The target was the protein-export protein SecB from Caproiciproducens galactitolivorans.

Target sequence: MKINNQITADIQFIGSCIQRTKISNNIIRLDDDAVREFGIDIDVPEIERNESLALIGIVNLGIIVNVKDKKNNKKTKIDILIQGCFSSANPELSEDKFKAMLYINGGSALYSIARSFICNISANIYESGKLLLPMINIIEFIKEKIKEEKQAKPKAASEQLDKTTKNN

Starting minibinder sequence: EKNPVGLTEAELYETWDRLNDRYLRYLGTPEGERRSRAILEIAERDIERYERGEDPDLVSFRQR

Predicted structure:
Amino acid sequence: MKINNQITADIQFIGSCIQRTKISNNIIRLDDDAVREFGIDIDVPEIERNESLALIGIVNLGIIVNVKDKKNNKKTKIDILIQGCFSSANPELSEDKFKAMLYINGGSALYSIARSFICNISANIYESGKLLLPMINIIEFIKEKIKEEKQAKPKAASEQLDKTTKNN
Amino acid sequence: EKNPVGLTEAELYETWDRLNDRYLRYLGTPEGERRSRAILEIAERDIERYERGEDPDLVSFRQR
Repeated sequence: MKINNQITADIQFIGSCIQRTKISNNIIRLDDDAVREFGIDIDVPEIERNESLALIGIVNLGIIVNVKDKKNNKKTKIDILIQGCFSSANPELSEDKFKAMLYINGGSALYSIARSFICNISANIYESGKLLLPMINIIEFIKEKIKEEKQAKPKAASEQLDKTTKNN
Repeated sequence: EKNPVGLTEAELYETWDRLNDRYLRYLGTPEGERRSRAILEIAERDIERYERGEDPDLVSFRQR
């Protein structure tokens, strides 16, 4: 099947940029049973509609990988920040819909890039073994992110400034 | 090189750089957190409508 307008999406990928890569490793050979923990965050900090009514926006993907060898105290930590840029030429696409597409479609695209990057990094870090990001459900991630932000409000509101919320 | 929005490649990368500068300016500030939270809440609302069958266009580009 030739790629054409019937199957081309309203959101298009402009490119990605790795903005942070931090690696610390003391494991020489990665065992299959090493404990692996993966952290993720996806954020859409900025969008704009330009003079041509096109929408352009950025997506930030943060990944943290922690590995612990079961046989000793040796560890790996990988901390990555990737930013992607996406556009839509559809003048009828609302900003609200575009924001949701950035989270879902943009986040998924960047996560696939991160999986490949981490696989390649780990293959060069360890004498043997490699790391692979798990598959995730972006919709469920967004739901969890909102839940966590509501629970974290007390810390942000540690400004406890004047009880900005309405008391009874 | 062609782009989907009638901008040159240079103009697209200038726009990206501008958006990144705005992000960095607001990073870690209360206003930056409010802006990001507002976008997330809108995205969540649209996802909930999609899951209830009330907004079939969200994940489908069937009507380009």

All structures and binding outcomes here were computed, and none came from an experiment.

The first mutant was A43W, in the binder's second helix, where the alanine rested against the target's A100 and Y103. Predicted binding strength was far lower than for the parent, the starting design, so the substitution was dropped. The mutant could not be placed reliably on the target. A bulky indole probably had no room where a methyl group had fitted.

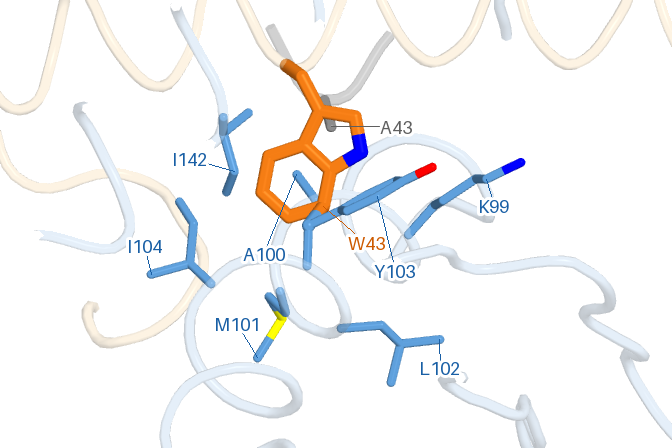
A43W near target A100, Y103 and I104, with the old side chain in gray, the new one in orange and target residues in blue. Throughout, dashed lines are the polar contacts of just the one model drawn; the discussion ignores those that don't recur across predictions.

S36R changed a second-helix serine that only grazed the target's D43, P45 and Y103. It made predicted binding stronger, and this mutant became the parent. The arginine lay against target D43 and formed salt bridges with D43 and E149, although it also approached the like-charged K145. The longer side chain probably helped by reaching surface that serine could scarcely touch.

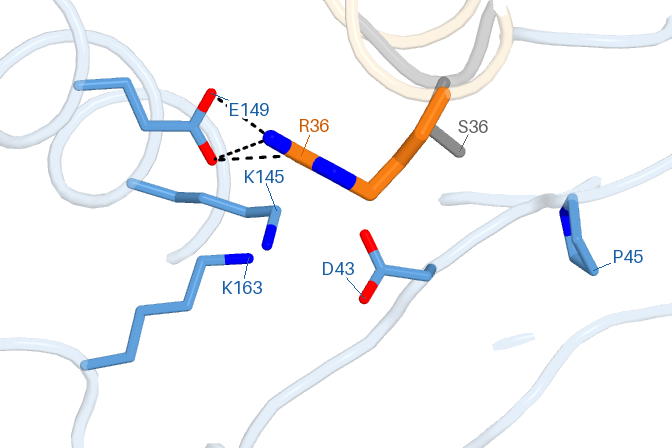
S36R with target D43, P45, K145 and E149.

A43R put an arginine in place of the alanine beside target A100 and Y103. Of the two designs, the better predicted binder was the parent, which was retained. No dependable binding mode emerged for the mutant. Arginine is more flexible than tryptophan, but it was probably still too large, and its charge may have been awkward to bury.

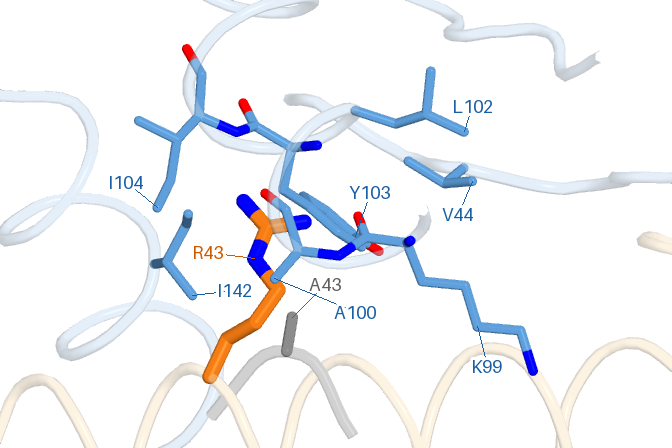
A43R with target K99, A100, Y103 and I104.

The next mutant combined E44D and F61L. In the second helix, E44 touched target I146 and paired with K150, while F61, in the binder's tail, lay on target A9 and N105. Binding appeared far weaker than for the parent in the prediction, and neither substitution was kept. The modelled arrangement was too uncertain to read. Both side chains became smaller and may have fallen short of their partners, but their effects could not be separated.

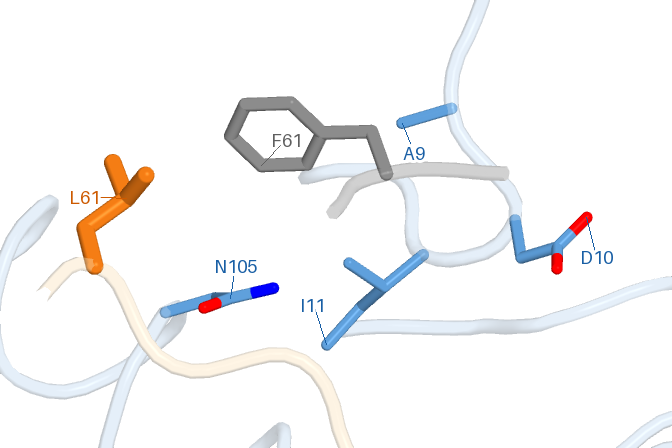
F61L with target A9, D10, I11 and N105.

T15E and L40Y were made together. T15, in the first helix, contacted target I56, and L40, in the second, sat against target Y103, K145 and I146. The pair made predicted binding much weaker and was discarded. The mutant had no trustworthy position on the target. A new negative charge beside a hydrophobic residue, a ring crowding the leucine's site, or both could have been responsible.

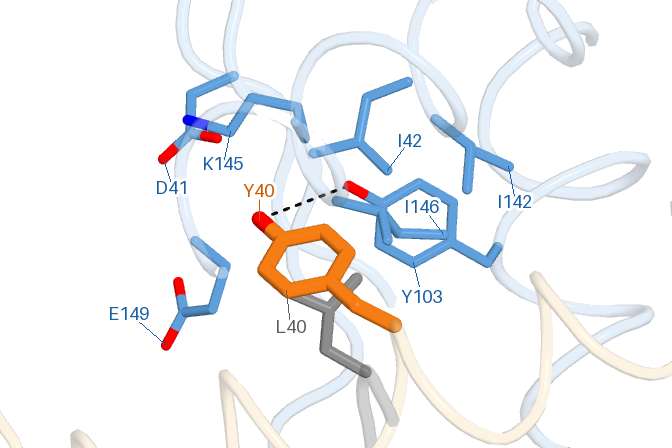
L40Y with target Y103, I142, K145 and I146.

I47F replaced a second-helix isoleucine nestled against the target's I104 and I142. Between parent and mutant, the prediction favored the parent by a wide margin, so isoleucine stayed. How the mutant would sit remained unresolved. Phenylalanine is also hydrophobic, which suggested that this patch was sensitive to size and shape.

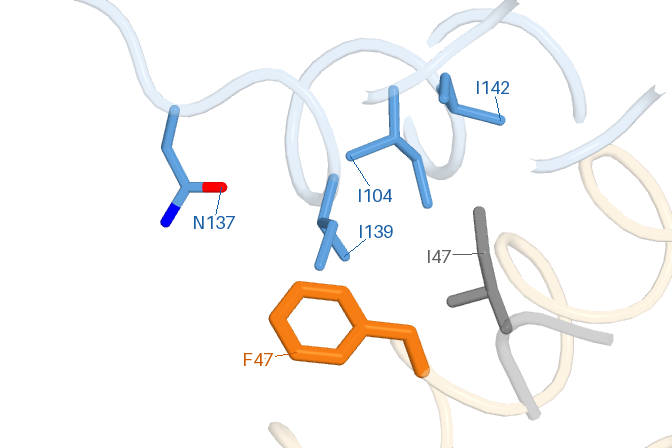
I47F with target I104, I139 and I142.

R37Q removed a second-helix charge that paired with target E149 but also lay near target K153. Predicted binding strength was about level with the parent, and the substitution was not adopted. The glutamine touched K153 and hydrogen-bonded to it. Losing the salt bridge may have been offset by turning a repulsion into a favorable polar contact.

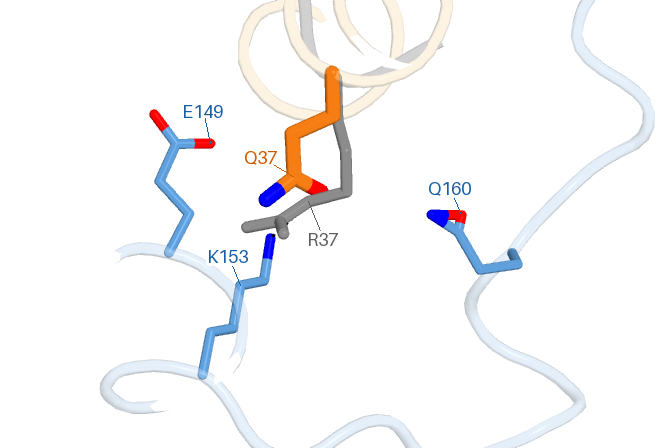
R37Q with target E149 and K153.

R36G and I39M both altered the second helix. R36 formed salt bridges with target D43 and E149, and I39 fitted against target V44, K99 and Y103. Together they made predicted binding far weaker, and the parent was unchanged. No convincing complex was obtained. Glycine removed the arginine's reach and tends to destabilize helices, while methionine exchanged a branched side chain for a more flexible one, so either could have contributed.

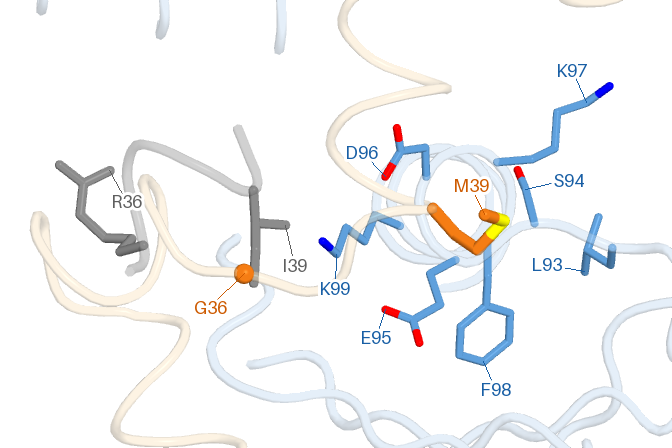
I39M and R36G, shown with target residues including D96, F98 and K99.

E51D shortened a second-helix glutamate that paired with target K143 while lying close to the like-charged E140. Neither parent nor mutant stood out as the better predicted binder, and glutamate was retained. The aspartate kept the K143 salt bridge and was no longer near E140, and binder L58 gained a contact with target A100. Either acid apparently served here.

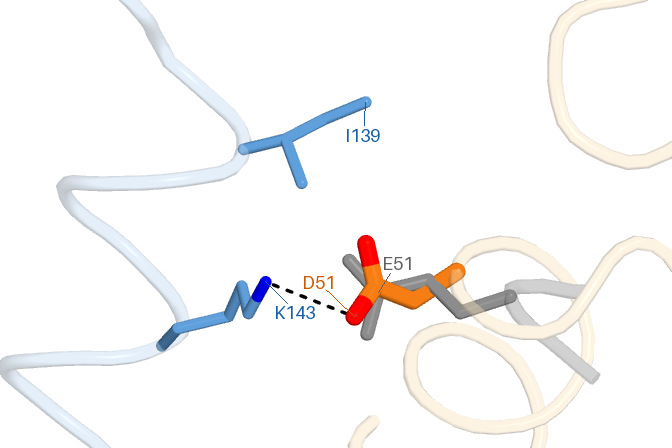
E51D with target I139 and K143.

R22Q and Y23E changed neighbors in the first helix. R22 formed salt bridges with target E46 and E48, and Y23 rested on target P45 and N60. The mutant's predicted binding strength seemed much like the parent's, and it was set aside. Q22 hydrogen-bonded to target E46, while E23 still touched P45, hydrogen-bonded to N60 and Q83, and paired with K163. Elsewhere, binder N20 stopped resting on target Q83, and binder R36 lost both its bridge to E149 and its closeness to K145. The gains and losses may have roughly cancelled.

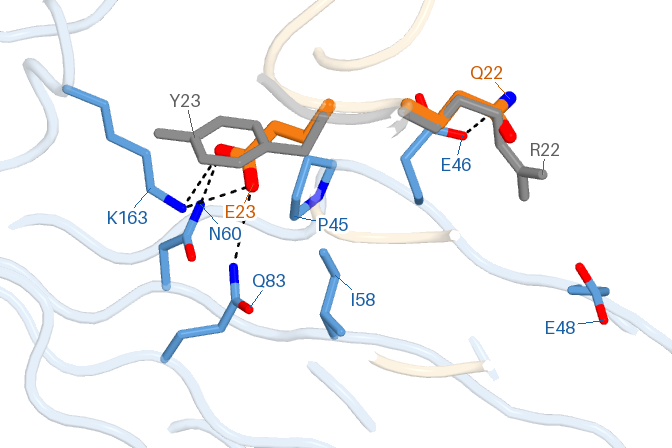
R22Q and Y23E with target P45, E46, E48, N60, Q83 and K163.

L19I altered a first-helix leucine that lay across target E46 to E48 and I56 to I58. It made no appreciable difference to predicted binding and was not carried forward. The isoleucine kept most of these contacts but missed target I47 and G57. Binder Y23 picked up target I58, while binder N20 no longer lay against Q83. This surface seemed to accept either aliphatic shape.

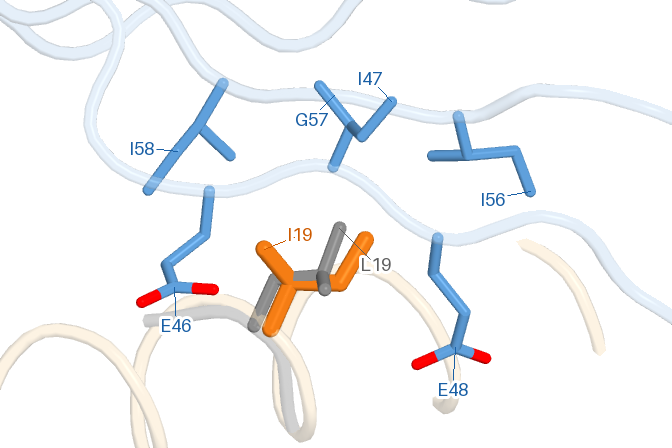
L19I with target E46, E48, I56 and I58.

S60L changed a serine in the binder's tail that only brushed target M101. The better predicted binder of the two was the mutant, which became the parent. The leucine settled against target A9, I11 and N105, and the backbones at binder positions 58 and 60 hydrogen-bonded to N105. Binder L58 and V59 also gained contacts with target A100 and I104, respectively, whereas binder I42 lost target K99 and binder F61 lost target A9. A hydrophobic anchor probably helped seat the loop as a whole.

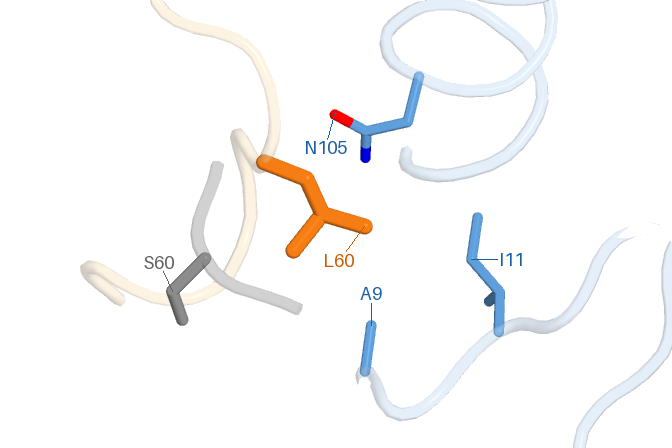
S60L with target A9, I11 and N105.

A43N returned to the second-helix alanine, which in this parent touched target Y103. Predicted binding strength fell far below the parent's, and alanine stayed. The mutant's placement was unreliable. Asparagine is smaller than tryptophan or arginine, yet all three fared worse than alanine, suggesting that the helix lay too close to the target here for much more than a methyl group.

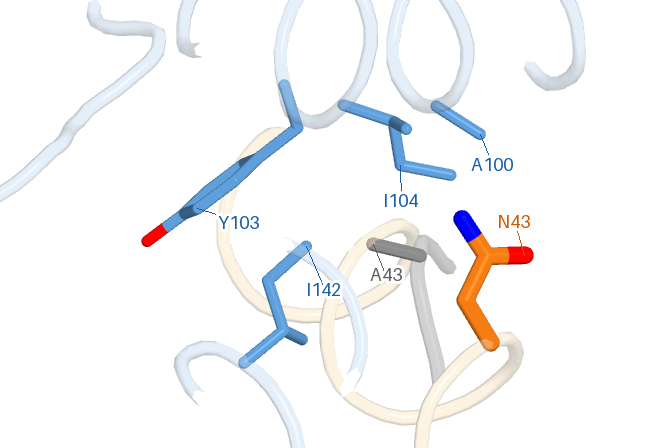
A43N with target A100, Y103, I104 and I142.

E41Q neutralized a second-helix glutamate that had no persistent contact with the target. It left predicted binding essentially unchanged and was not kept. The glutamine found no lasting partner either, so this position probably lay outside the working interface.

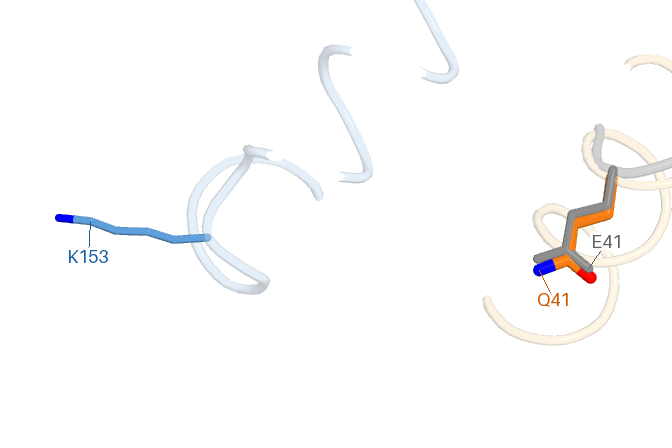
E41Q with target K153.

R36M replaced the arginine that now lay on target D43, paired with E149 and sat near K145. The prediction favored neither parent nor mutant, and arginine remained. The methionine rested on target D43 and P45, with neither the salt bridge nor the repulsion. Since an uncharged residue did about as well, the earlier gain over serine probably owed more to length and surface contact than to charge.

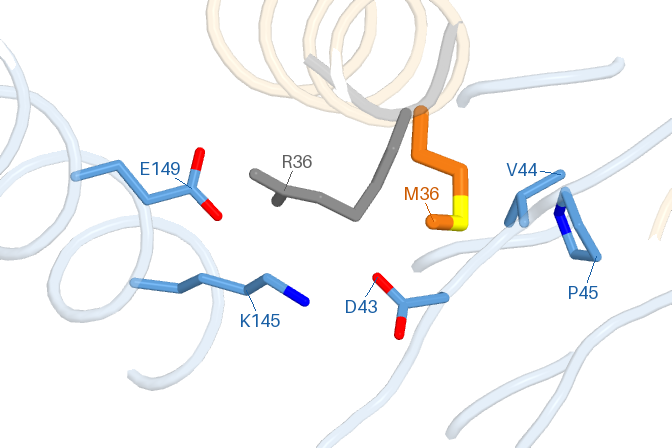
R36M with target D43, P45, K145 and E149.

V5L was combined with D46Y. V5, in the binder's opening loop, touched target A54 and A89, and D46, in the second helix, touched target A100. Predicted binding strength was higher than for the parent, and both substitutions were kept. L5 retained the valine's contacts, added target S87 and made a backbone hydrogen bond to N50. Y46 spread across target D96, K97 and A100. Both covered more surface, and removing an acid near target D96 may also have helped, but neither substitution was tested alone.

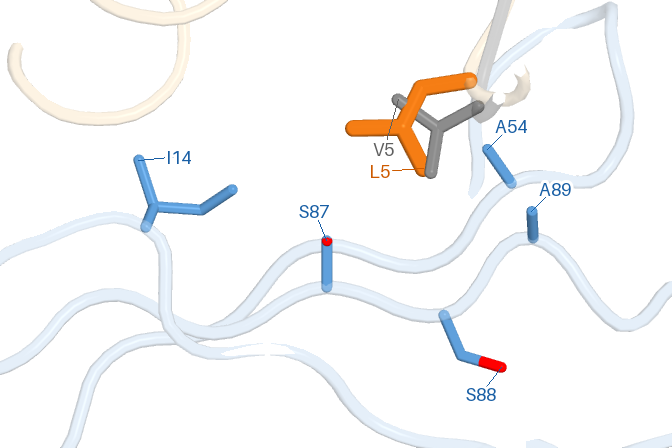
V5L with target A54, S87 and A89.

The best design carried V5L, S36R, D46Y and S60L, and was predicted to bind far better than the starting design.

Final sequence: EKNPLGLTEAELYETWDRLNDRYLRYLGTPEGERRRRAILEIAERYIERYERGEDPDLVLFRQR

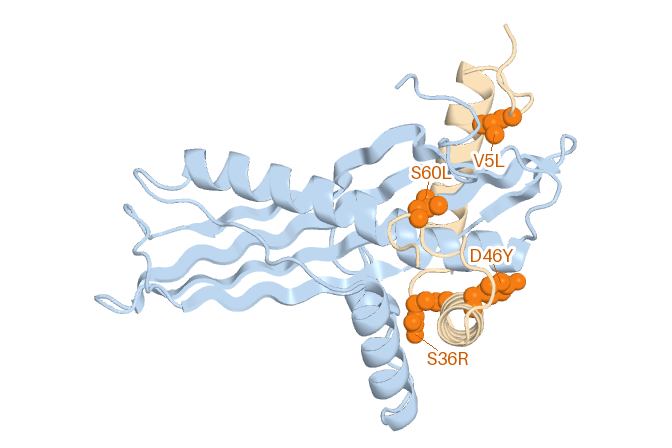
The whole final complex, with the target in pale blue, the binder in pale orange and the side chains that differ from the start as orange spheres.

Overall, the predictions favored a binder with a close-fitting hydrophobic face on its second helix. There, binder I39, L40, A43 and I47 covered the target's surface around Y103, I104, I142 and I146, with alanine preferred at 43 and isoleucine over phenylalanine at 47. The first helix met the target's strands through W16, which was never varied, and an aliphatic residue at 19, either leucine or isoleucine. Around this core, the predictions favored a long side chain at binder position 36, leucine at 60 to hold the tail against target A9, I11 and N105, and leucine at 5 together with tyrosine at 46.

Polar positions 37, 41 and 51 tolerated the substitutions tried, as did 22 and 23 as a pair, without predicted gain. The clearest things to avoid were larger residues at 43 and an aromatic ring at 47. The pairs E44D with F61L, T15E with L40Y, and R36G with I39M were also strongly disfavored, though the responsible member of each remained unknown.